User: The target is aldehyde-activating protein from a Rhodospirillaceae bacterium.

Target sequence: MRIDGRCHCGNLGFALETALTWETLRPRECDCSFCRAHAARCVSDPQGRAAIFVADPDRLVRYRFGLRTAAFLLCGNCGVYIGAWAEEEQGGFATLNLRATAHRDRPGAATSYGHETAEGRRARRRKRWTPAELRLGAAPPDAPGTA

Starting binder: LHFHFSPAFQRFIEQRQQQRQELRQGPNGAEVAQADLEEAEDFQEELLIQQGQGQDTAEQRRQRQQRRRRRQQVNEQVDQQQDQQQRRRRRQHA

Structure prediction before any mutation:
């Protein structure tokens, strides 16, 4: 299936391609204060792939906190949090926020990652997060279910 | 509805898929499989608790936290194995 997301103004978006079902995709609600403030419910598929679209790169916020091992991607215009990004040499890994999609009301399980070391976080994200490409200067494609 | 990925990103995905297959067949493959099963079971338990259909005692929270710490150790071993495999592949192709 394909899951399309976008921020409210359309500057940021994503397309996630996954063979997983909703039962196996397993939406997670991290209990850290940042994720709770956004009511974030994130999904990933290590066997899938995603494109992250940024129409105006000057309006992309890459927020880092805590262990600073990933960038949290927010729209600098409308403020919507679309997902977290961990950069690699030839791409990266992402977990994507269902709140920015038509599936915003699907249930997820709360979880805590506060016990992890920096190395443990990087290891888990490489294992569990979606291989993703960050496309600066490319607007999200129009998707009727996400507008 | 499909969109094109760059050739460099397609190679990145292919390399990651090959590495995951090698880890499943490598010396830690059974530990990786067990960690995946535990994570799936913990998710189902946590979802039921969140929906009010399960108990969440202090002992149950402690056991889940212990399992998470053990899975972190497995994930770190996997990263070390992947780093070693990448070095071996570079030597074989250099």
């Amino acid at each position: 299936m394909r899951i399309d997301g976008r921020c409210h103004c359309g500057n940021l978006g994503f397309a996630l391609e996954t063979a997983l079902t909703w039962e196996t995709l397993r939406p997670r609600e991290c209990d850290c204060s940042f994720c709770r403030a956004h009511a974030a419910r994130c999904v990933s598929d290590p066997q899938g792939r995603a494109a992250i679209f940024v129409a105006d790169p000057d309006r992309l916020v890459r927020y880092r906190f805590g262990l600073r091992t990933a960038a949290f991607l927010l729209c600098g215009n409308c403020g919507v949090y679309i997902g977290a990004w961990a950069e690699e040499e030839q791409g990266g890994f992402a977990t994507l926020n269902l709140r920015a999609t038509a599936h915003r009301d699907r249930p997820g399980a709360a979880t805590s990652y506060g016990h992890e070391t920096a190395e443990g976080r990087r290891a888990r994200r490489r294992k569990r997060w979606t291989p993703a490409e960050l496309r600066l200067g490319a607007a999200p494609p129009d998707a009727p279910g996400t507008a | 509805l499909h969109f094109h990925f760059s050739p460099a990103f397609q190679r990145f995905i292919e390399q990651r898929q090959q590495q995951r297959q090698e880890l499943r067949q490598g010396p830690n493959g059974a530990e990786v499989a067990q960690a995946d099963l535990e994570e799936a079971e913990d998710f189902q338990e946590e979802l039921l608790i969140q929906q009010g259909q399960g108990q969440d005692t202090a002992e149950q929270r402690r056991q889940r936290q212990q399992r998470r710490r053990r899975r972190q150790q497995v994930n770190e071993q996997v990263d070390q194995q992947q780093d070693q495999q990448q070095r071996r592949r570079r030597r074989q192709h250099a």

All structures and binding outcomes here are computational predictions, not measurements.

Binder F9, in helix 1, rests on target P131, A132 and E133. What's the binding verdict on F9K?

Reply: Very unfavorable: much weaker predicted binding. No reliable bound structure emerges, probably because charged lysine is a poor replacement for a ring covering proline and alanine. The starting binder remains the baseline.

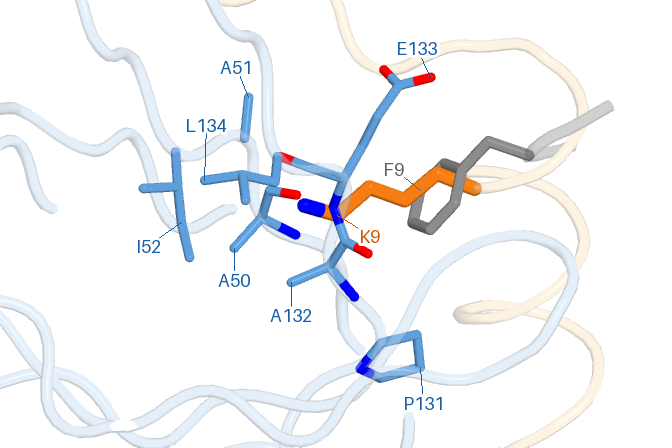
F9K overlaid on the earlier pose near target P131, A132 and E133, with the old side chain gray, the new one orange and target residues blue. Throughout, dashed lines are the polar contacts of just the one model drawn; the text goes by what most predictions agree on, which may be fewer bonds.

User: Binder Q17 grazes target Q47, and E46 in helix 2 forms a salt bridge with target R28. What is expected of Q17R with E46N?

Reply: Likely improved binding, so both enter the baseline. N46 hydrogen-bonds to the backbone of target A110, while R17 still only grazes Q47. A short amide may suit that backbone, but neither substitution is tested alone.

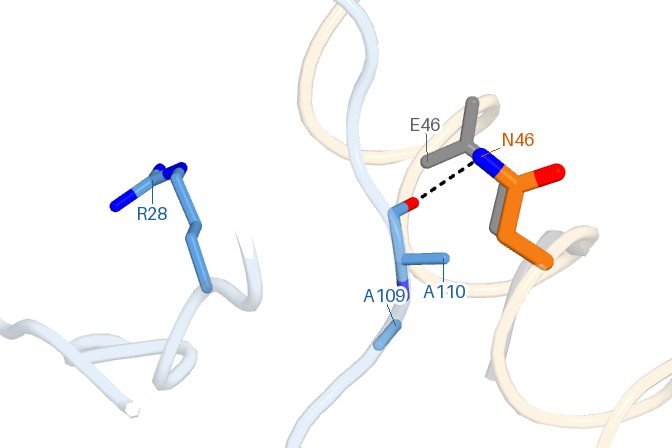
E46N beside target R28, A109 and A110.

User: Binder A35, in helix 2, brushes target K127. Predict the consequence of A35L for engagement.

Reply: Much weaker predicted engagement, so alanine stays. L35 finds no lasting target contact, and the contacts don't explain so large a loss.

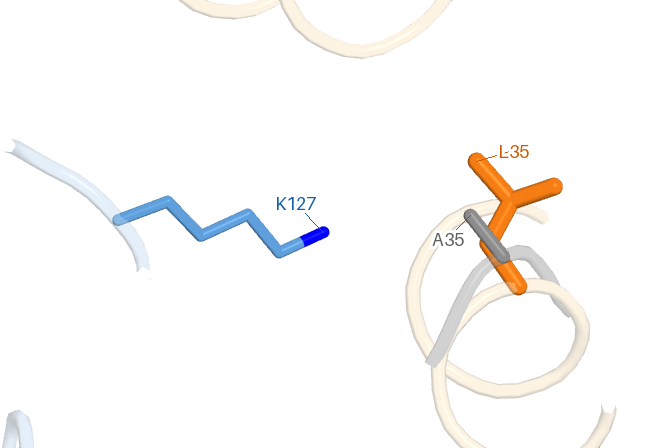
A35L near target K127.

User: Binder Q50 lies against target A109 and A110 and hydrogen-bonds to the backbone of G108 and A110. What's the verdict on Q50L?

Reply: Strongly unfavorable for predicted binding, so Q50 stays. The binder cannot be placed with confidence, plausibly because leucine lacks the amide that makes those bonds.

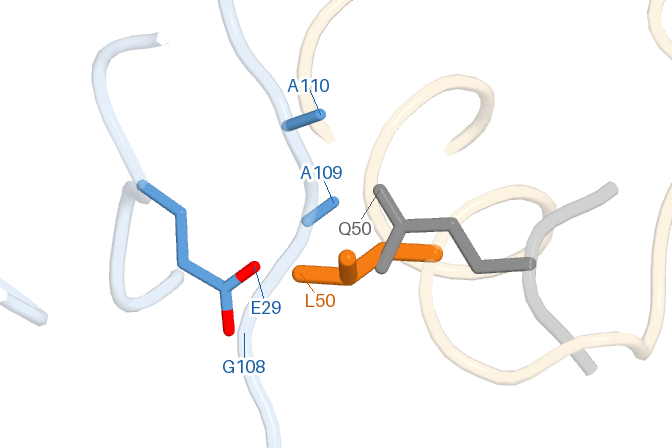
Q50L overlaid on the earlier pose near target G108, A109 and A110.

User: Binder A40, in helix 2, just reaches target R26. How should A40E compare with the baseline?

Reply: Binding is expected to improve, and A40E is carried forward. The longer, acidic side chain lies against target R26 and forms a salt bridge with it, the likely source of the gain.

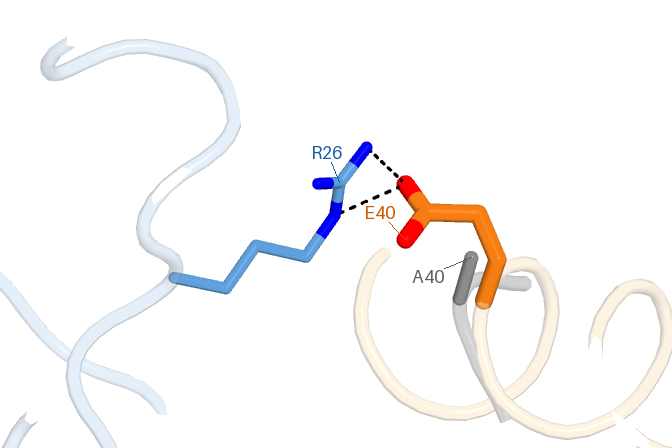
A40E beside target R26.

User: Binder E40 now pairs with target R26, and L47 rests on target A109. What do E40M and L47I do to engagement?

Reply: It is predicted to fall sharply, so neither is kept. M40 touches R26 without a salt bridge, and I47 only skims A109. Either the lost charge or the looser packing could be responsible.

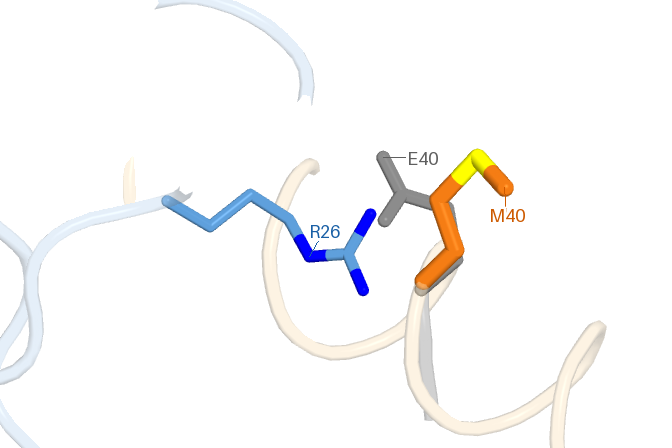
E40M beside target R26.

User: Binder F3, in the N-terminal loop, contacts target R2, A15, A51 and F53, while D36 forms a salt bridge with target K127. What's the verdict on F3Y with D36E?

Reply: Unfavorable: weaker predicted binding, and the baseline stands. Y3 keeps the ring's contacts and adds a hydrogen bond to target E17, but E36 hardly meets K127. The lost salt bridge may outweigh the new bond.

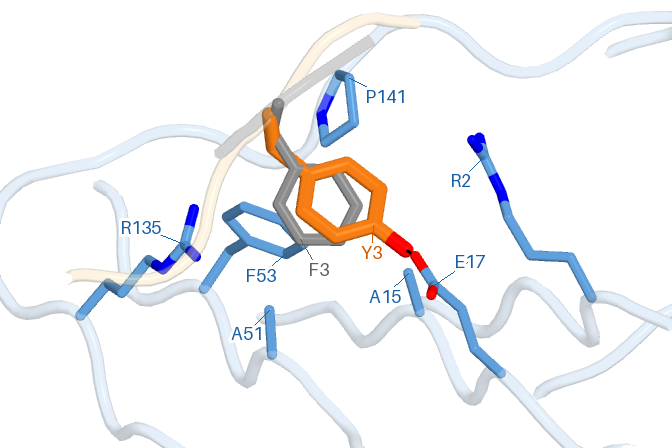
F3Y among target R2, A15, E17, A51 and F53.

User: Binder Q72, in helix 3, sits against target E116 and G120 and hydrogen-bonds to the T117 backbone. What is expected of Q72E?

Reply: Likely impaired binding in the prediction, so Q72 stays. E72 hydrogen-bonds to target H115 instead, but lies close to the acidic E116, which probably repels it.

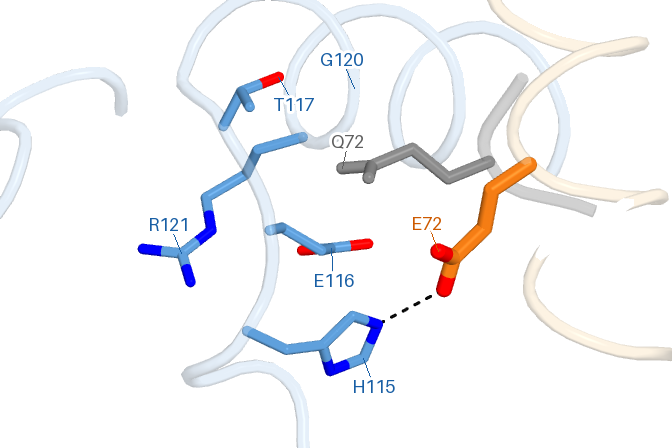
Q72E near target H115, E116, T117 and G120.

User: Binder F43, in helix 2, lies across target R26, R28 and A109. Predict the consequence of F43Y.

Reply: Much weaker predicted engagement, leaving the baseline unchanged. This design has no dependable bound structure, so contacts cannot explain why an added hydroxyl costs so much here.

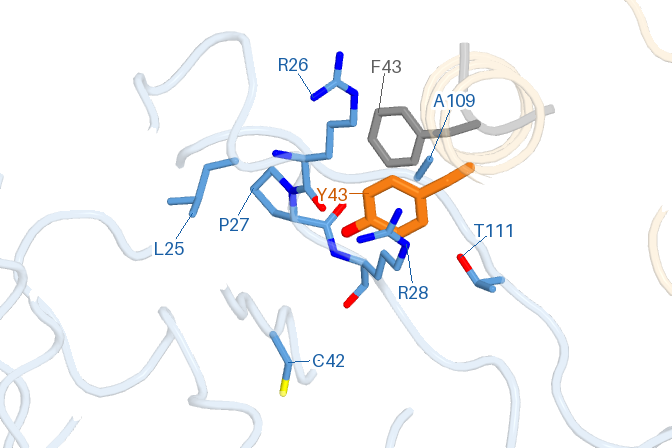
F43Y overlaid on the earlier pose near target R26, P27, R28 and A109.

User: Binder Q10 has no stable target contact, while Q50 bonds to the target backbone at G108 and A110. What's the verdict on Q10T with Q50Y?

Reply: Very unfavorable: far weaker computed binding, and both are dropped. T10 also lacks a stable contact, and Y50 merely brushes target E29, R41 and G108. As with Q50L, losing the amide's backbone bonds is the likely problem, though Q10T may contribute.

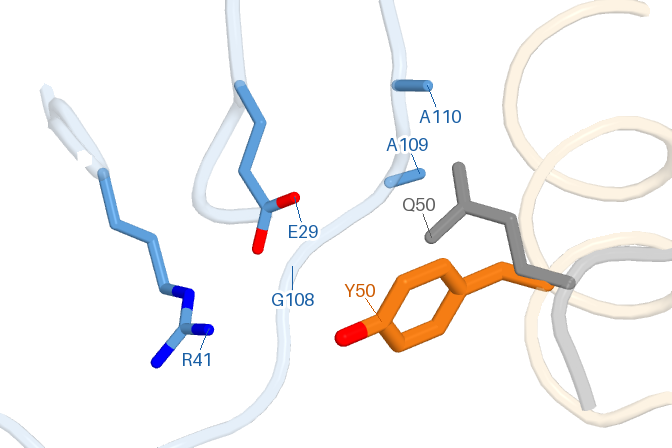
Q50Y near target E29, R41, G108 and A110.

User: Binder R20 hydrogen-bonds to the backbone of target P46 and touches Q47, while binder E39 pairs with target R128. How should R20H with E39P compare?

Reply: Binding is expected to be severely impaired, so the baseline holds. No convincing complex emerges. Histidine may be too short for the backbone bond, while proline removes a charge and could distort helix 2.

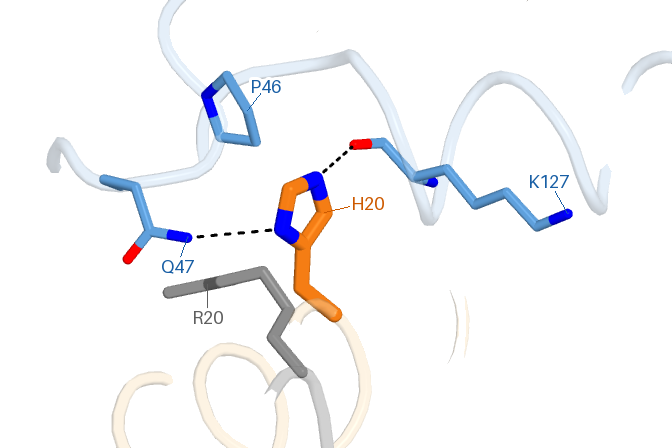
R20H near target P46, Q47 and K127.

User: Binder F5 contacts target R49, A50, A51 and E133, and F9 covers target R49 and P131 through E133. Predict the consequence of F5V with F9H.

Reply: Far weaker modelled engagement, so both phenylalanines stay. The binder's placement becomes uncertain. Smaller valine and more polar histidine probably cover this surface poorly, though their effects can't be separated.

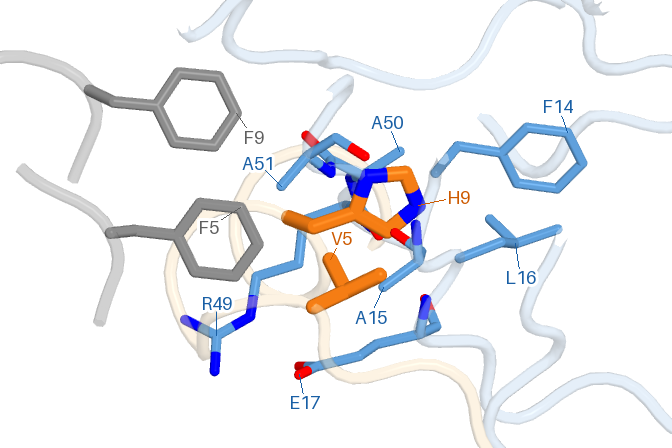
F5V and F9H overlaid on the earlier pose near target E17, R49, A50 and A51.

User: Next to F9 in helix 1, binder F12 spans target E88, Q90 through F93, and P131. What's the verdict on F9L with F12L?

Reply: Very unfavorable: much weaker predicted binding, and neither is adopted. L9 still meets target P131 through E133, but L12 retains only F93. This suggests the patch needs the breadth of aromatic rings as well as their hydrophobicity.

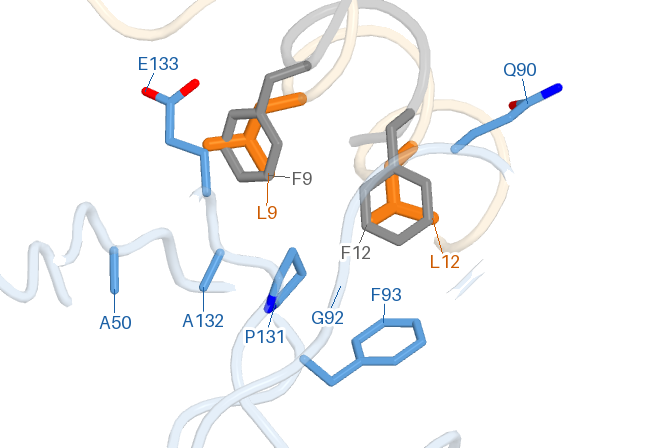
F9L and F12L near target Q90, F93, P131 and E133.

User: Binder F43 still lies on target R26, R28 and A109, and R68 in helix 3 touches target H115. What is expected of F43Y with R68Q?

Reply: Improved predicted binding, and both join the baseline. Y43 keeps the ring's contacts and also meets target P27, hydrogen-bonding to its backbone. Q68 still touches H115, and binder F3 shifts toward target R49 and A50.

F43Y alone fares far worse on the same baseline, so R68Q makes the difference in the tyrosine design. Its contacts don't show why, and its effect by itself is unknown.

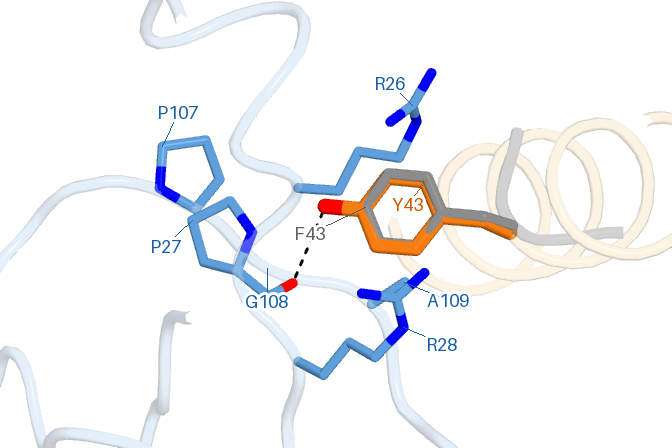
F43Y beside target R26, P27, R28 and A109.

User: Binder F3 now contacts target E17, R49 through A51, and R135, with a backbone hydrogen bond to R49. Binder Q85 has no lasting contact. Predict the consequence of F3L with Q85L.

Reply: Much weaker predicted engagement, so both are discarded. L3 lies against target R2, A15 and E17, moving its backbone bond to E17, and L85 finds no steady partner. Binder S6 also loses its backbone bond to target E133, so a rearranged loop may be to blame.

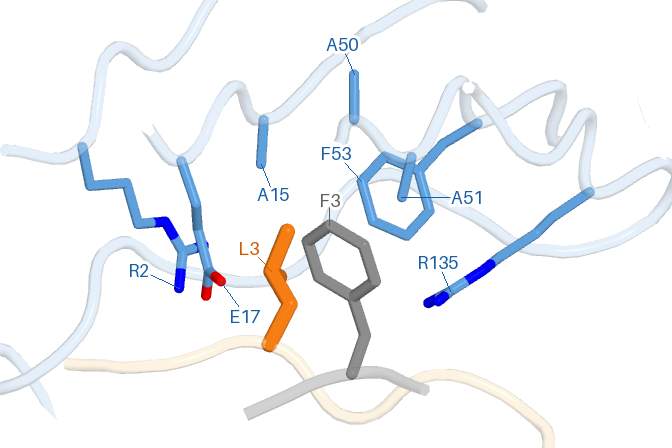
F3L among target R2, A15, E17, A51 and R135.

User: Binder E40 retains its salt bridge to target R26. What's the verdict on E40L?

Reply: Very unfavorable: far weaker predicted binding, so E40 stays. Leucine touches R26 but cannot pair with its charge. Together with A40E and the E40M design, this suggests that charge matters more than bulk here.

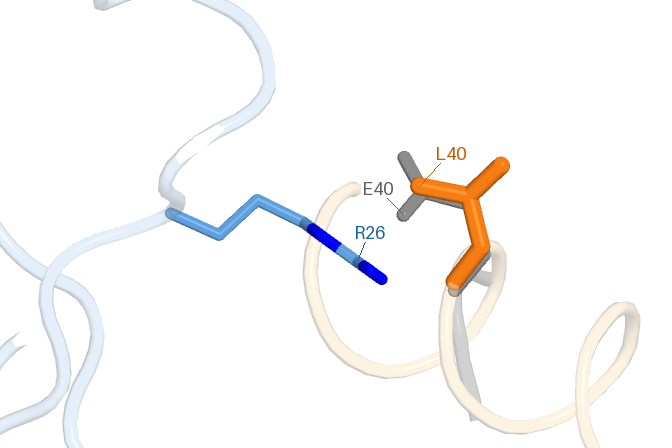
E40L beside target R26.

User: Binder Y43 covers target R26 through R28 and A109, bonding to the P27 backbone. How should Y43W compare with the baseline?

Reply: Predicted binding is comparable, and Y43 stays. W43 hydrogen-bonds to the backbone of target R26 and P27 but no longer rests on R28, so gains and losses may cancel.

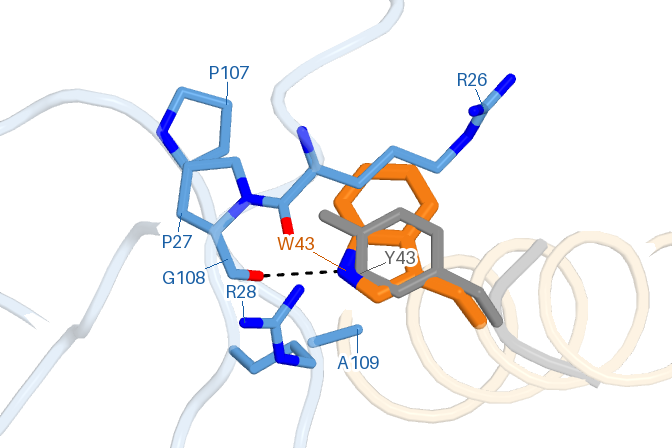
Y43W beside target R26, P27, R28 and A109.

User: Binder F3 still lies along target R49 through A51, and I13 in helix 1 contacts target F93 and P131. Predict the consequence of F3L with I13V.

Reply: Weaker predicted engagement, so neither is kept. L3 again shifts toward target R2 and A15, and the shorter V13 only grazes P131. Both F3L designs show this shift and lose ground, which casts suspicion on leucine without isolating it.

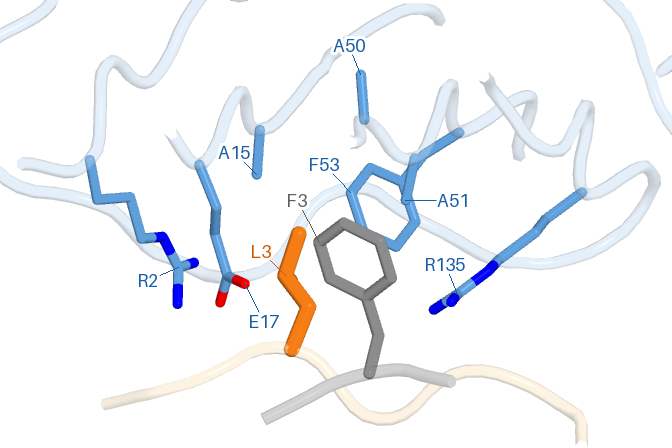
F3L near target R2, A15, E17 and A51.

User: Which design comes out best overall?

Reply: The one carrying Q17R, A40E, F43Y, E46N and R68Q. It is predicted to bind far better than the starting binder, with a confidently modelled interface.

Final sequence: LHFHFSPAFQRFIEQRRQQRQELRQGPNGAEVAQADLEEEEDYQENLLIQQGQGQDTAEQRRQRQQRQRRRQQVNEQVDQQQDQQQRRRRRQHA

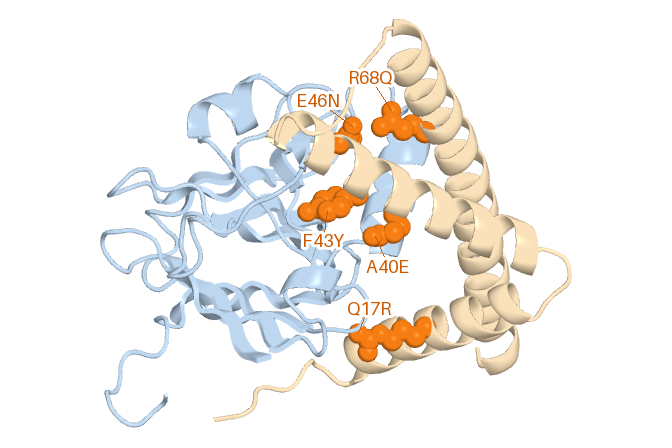
The whole final complex, with the target pale blue, the binder pale orange and side chains that differ from the start as orange spheres.

User: What does this target want from a binder?

Reply: The predictions favor phenylalanine at binder positions 3, 5, 9 and 12, covering the target around R49 through A51, F93, and P131 through E133. Designs with smaller or more polar residues there fare worse, though only F9K is tested alone.

In helix 2, they favor acidic D36, E39 and E40 facing target R26, R28, K127 and R128, with the clearest evidence for E40. The amides N46 and Q50 bond to the target backbone around A110. Position 43 suits an aromatic ring, with tyrosine and tryptophan comparable when Q68 is present.

They disfavor hydrophobic replacements for E40 or Q50, leucine at 35, and a negative charge at 72 beside target E116. Combinations need their own evaluation, since the predicted outcome of F43Y reverses when R68Q accompanies it.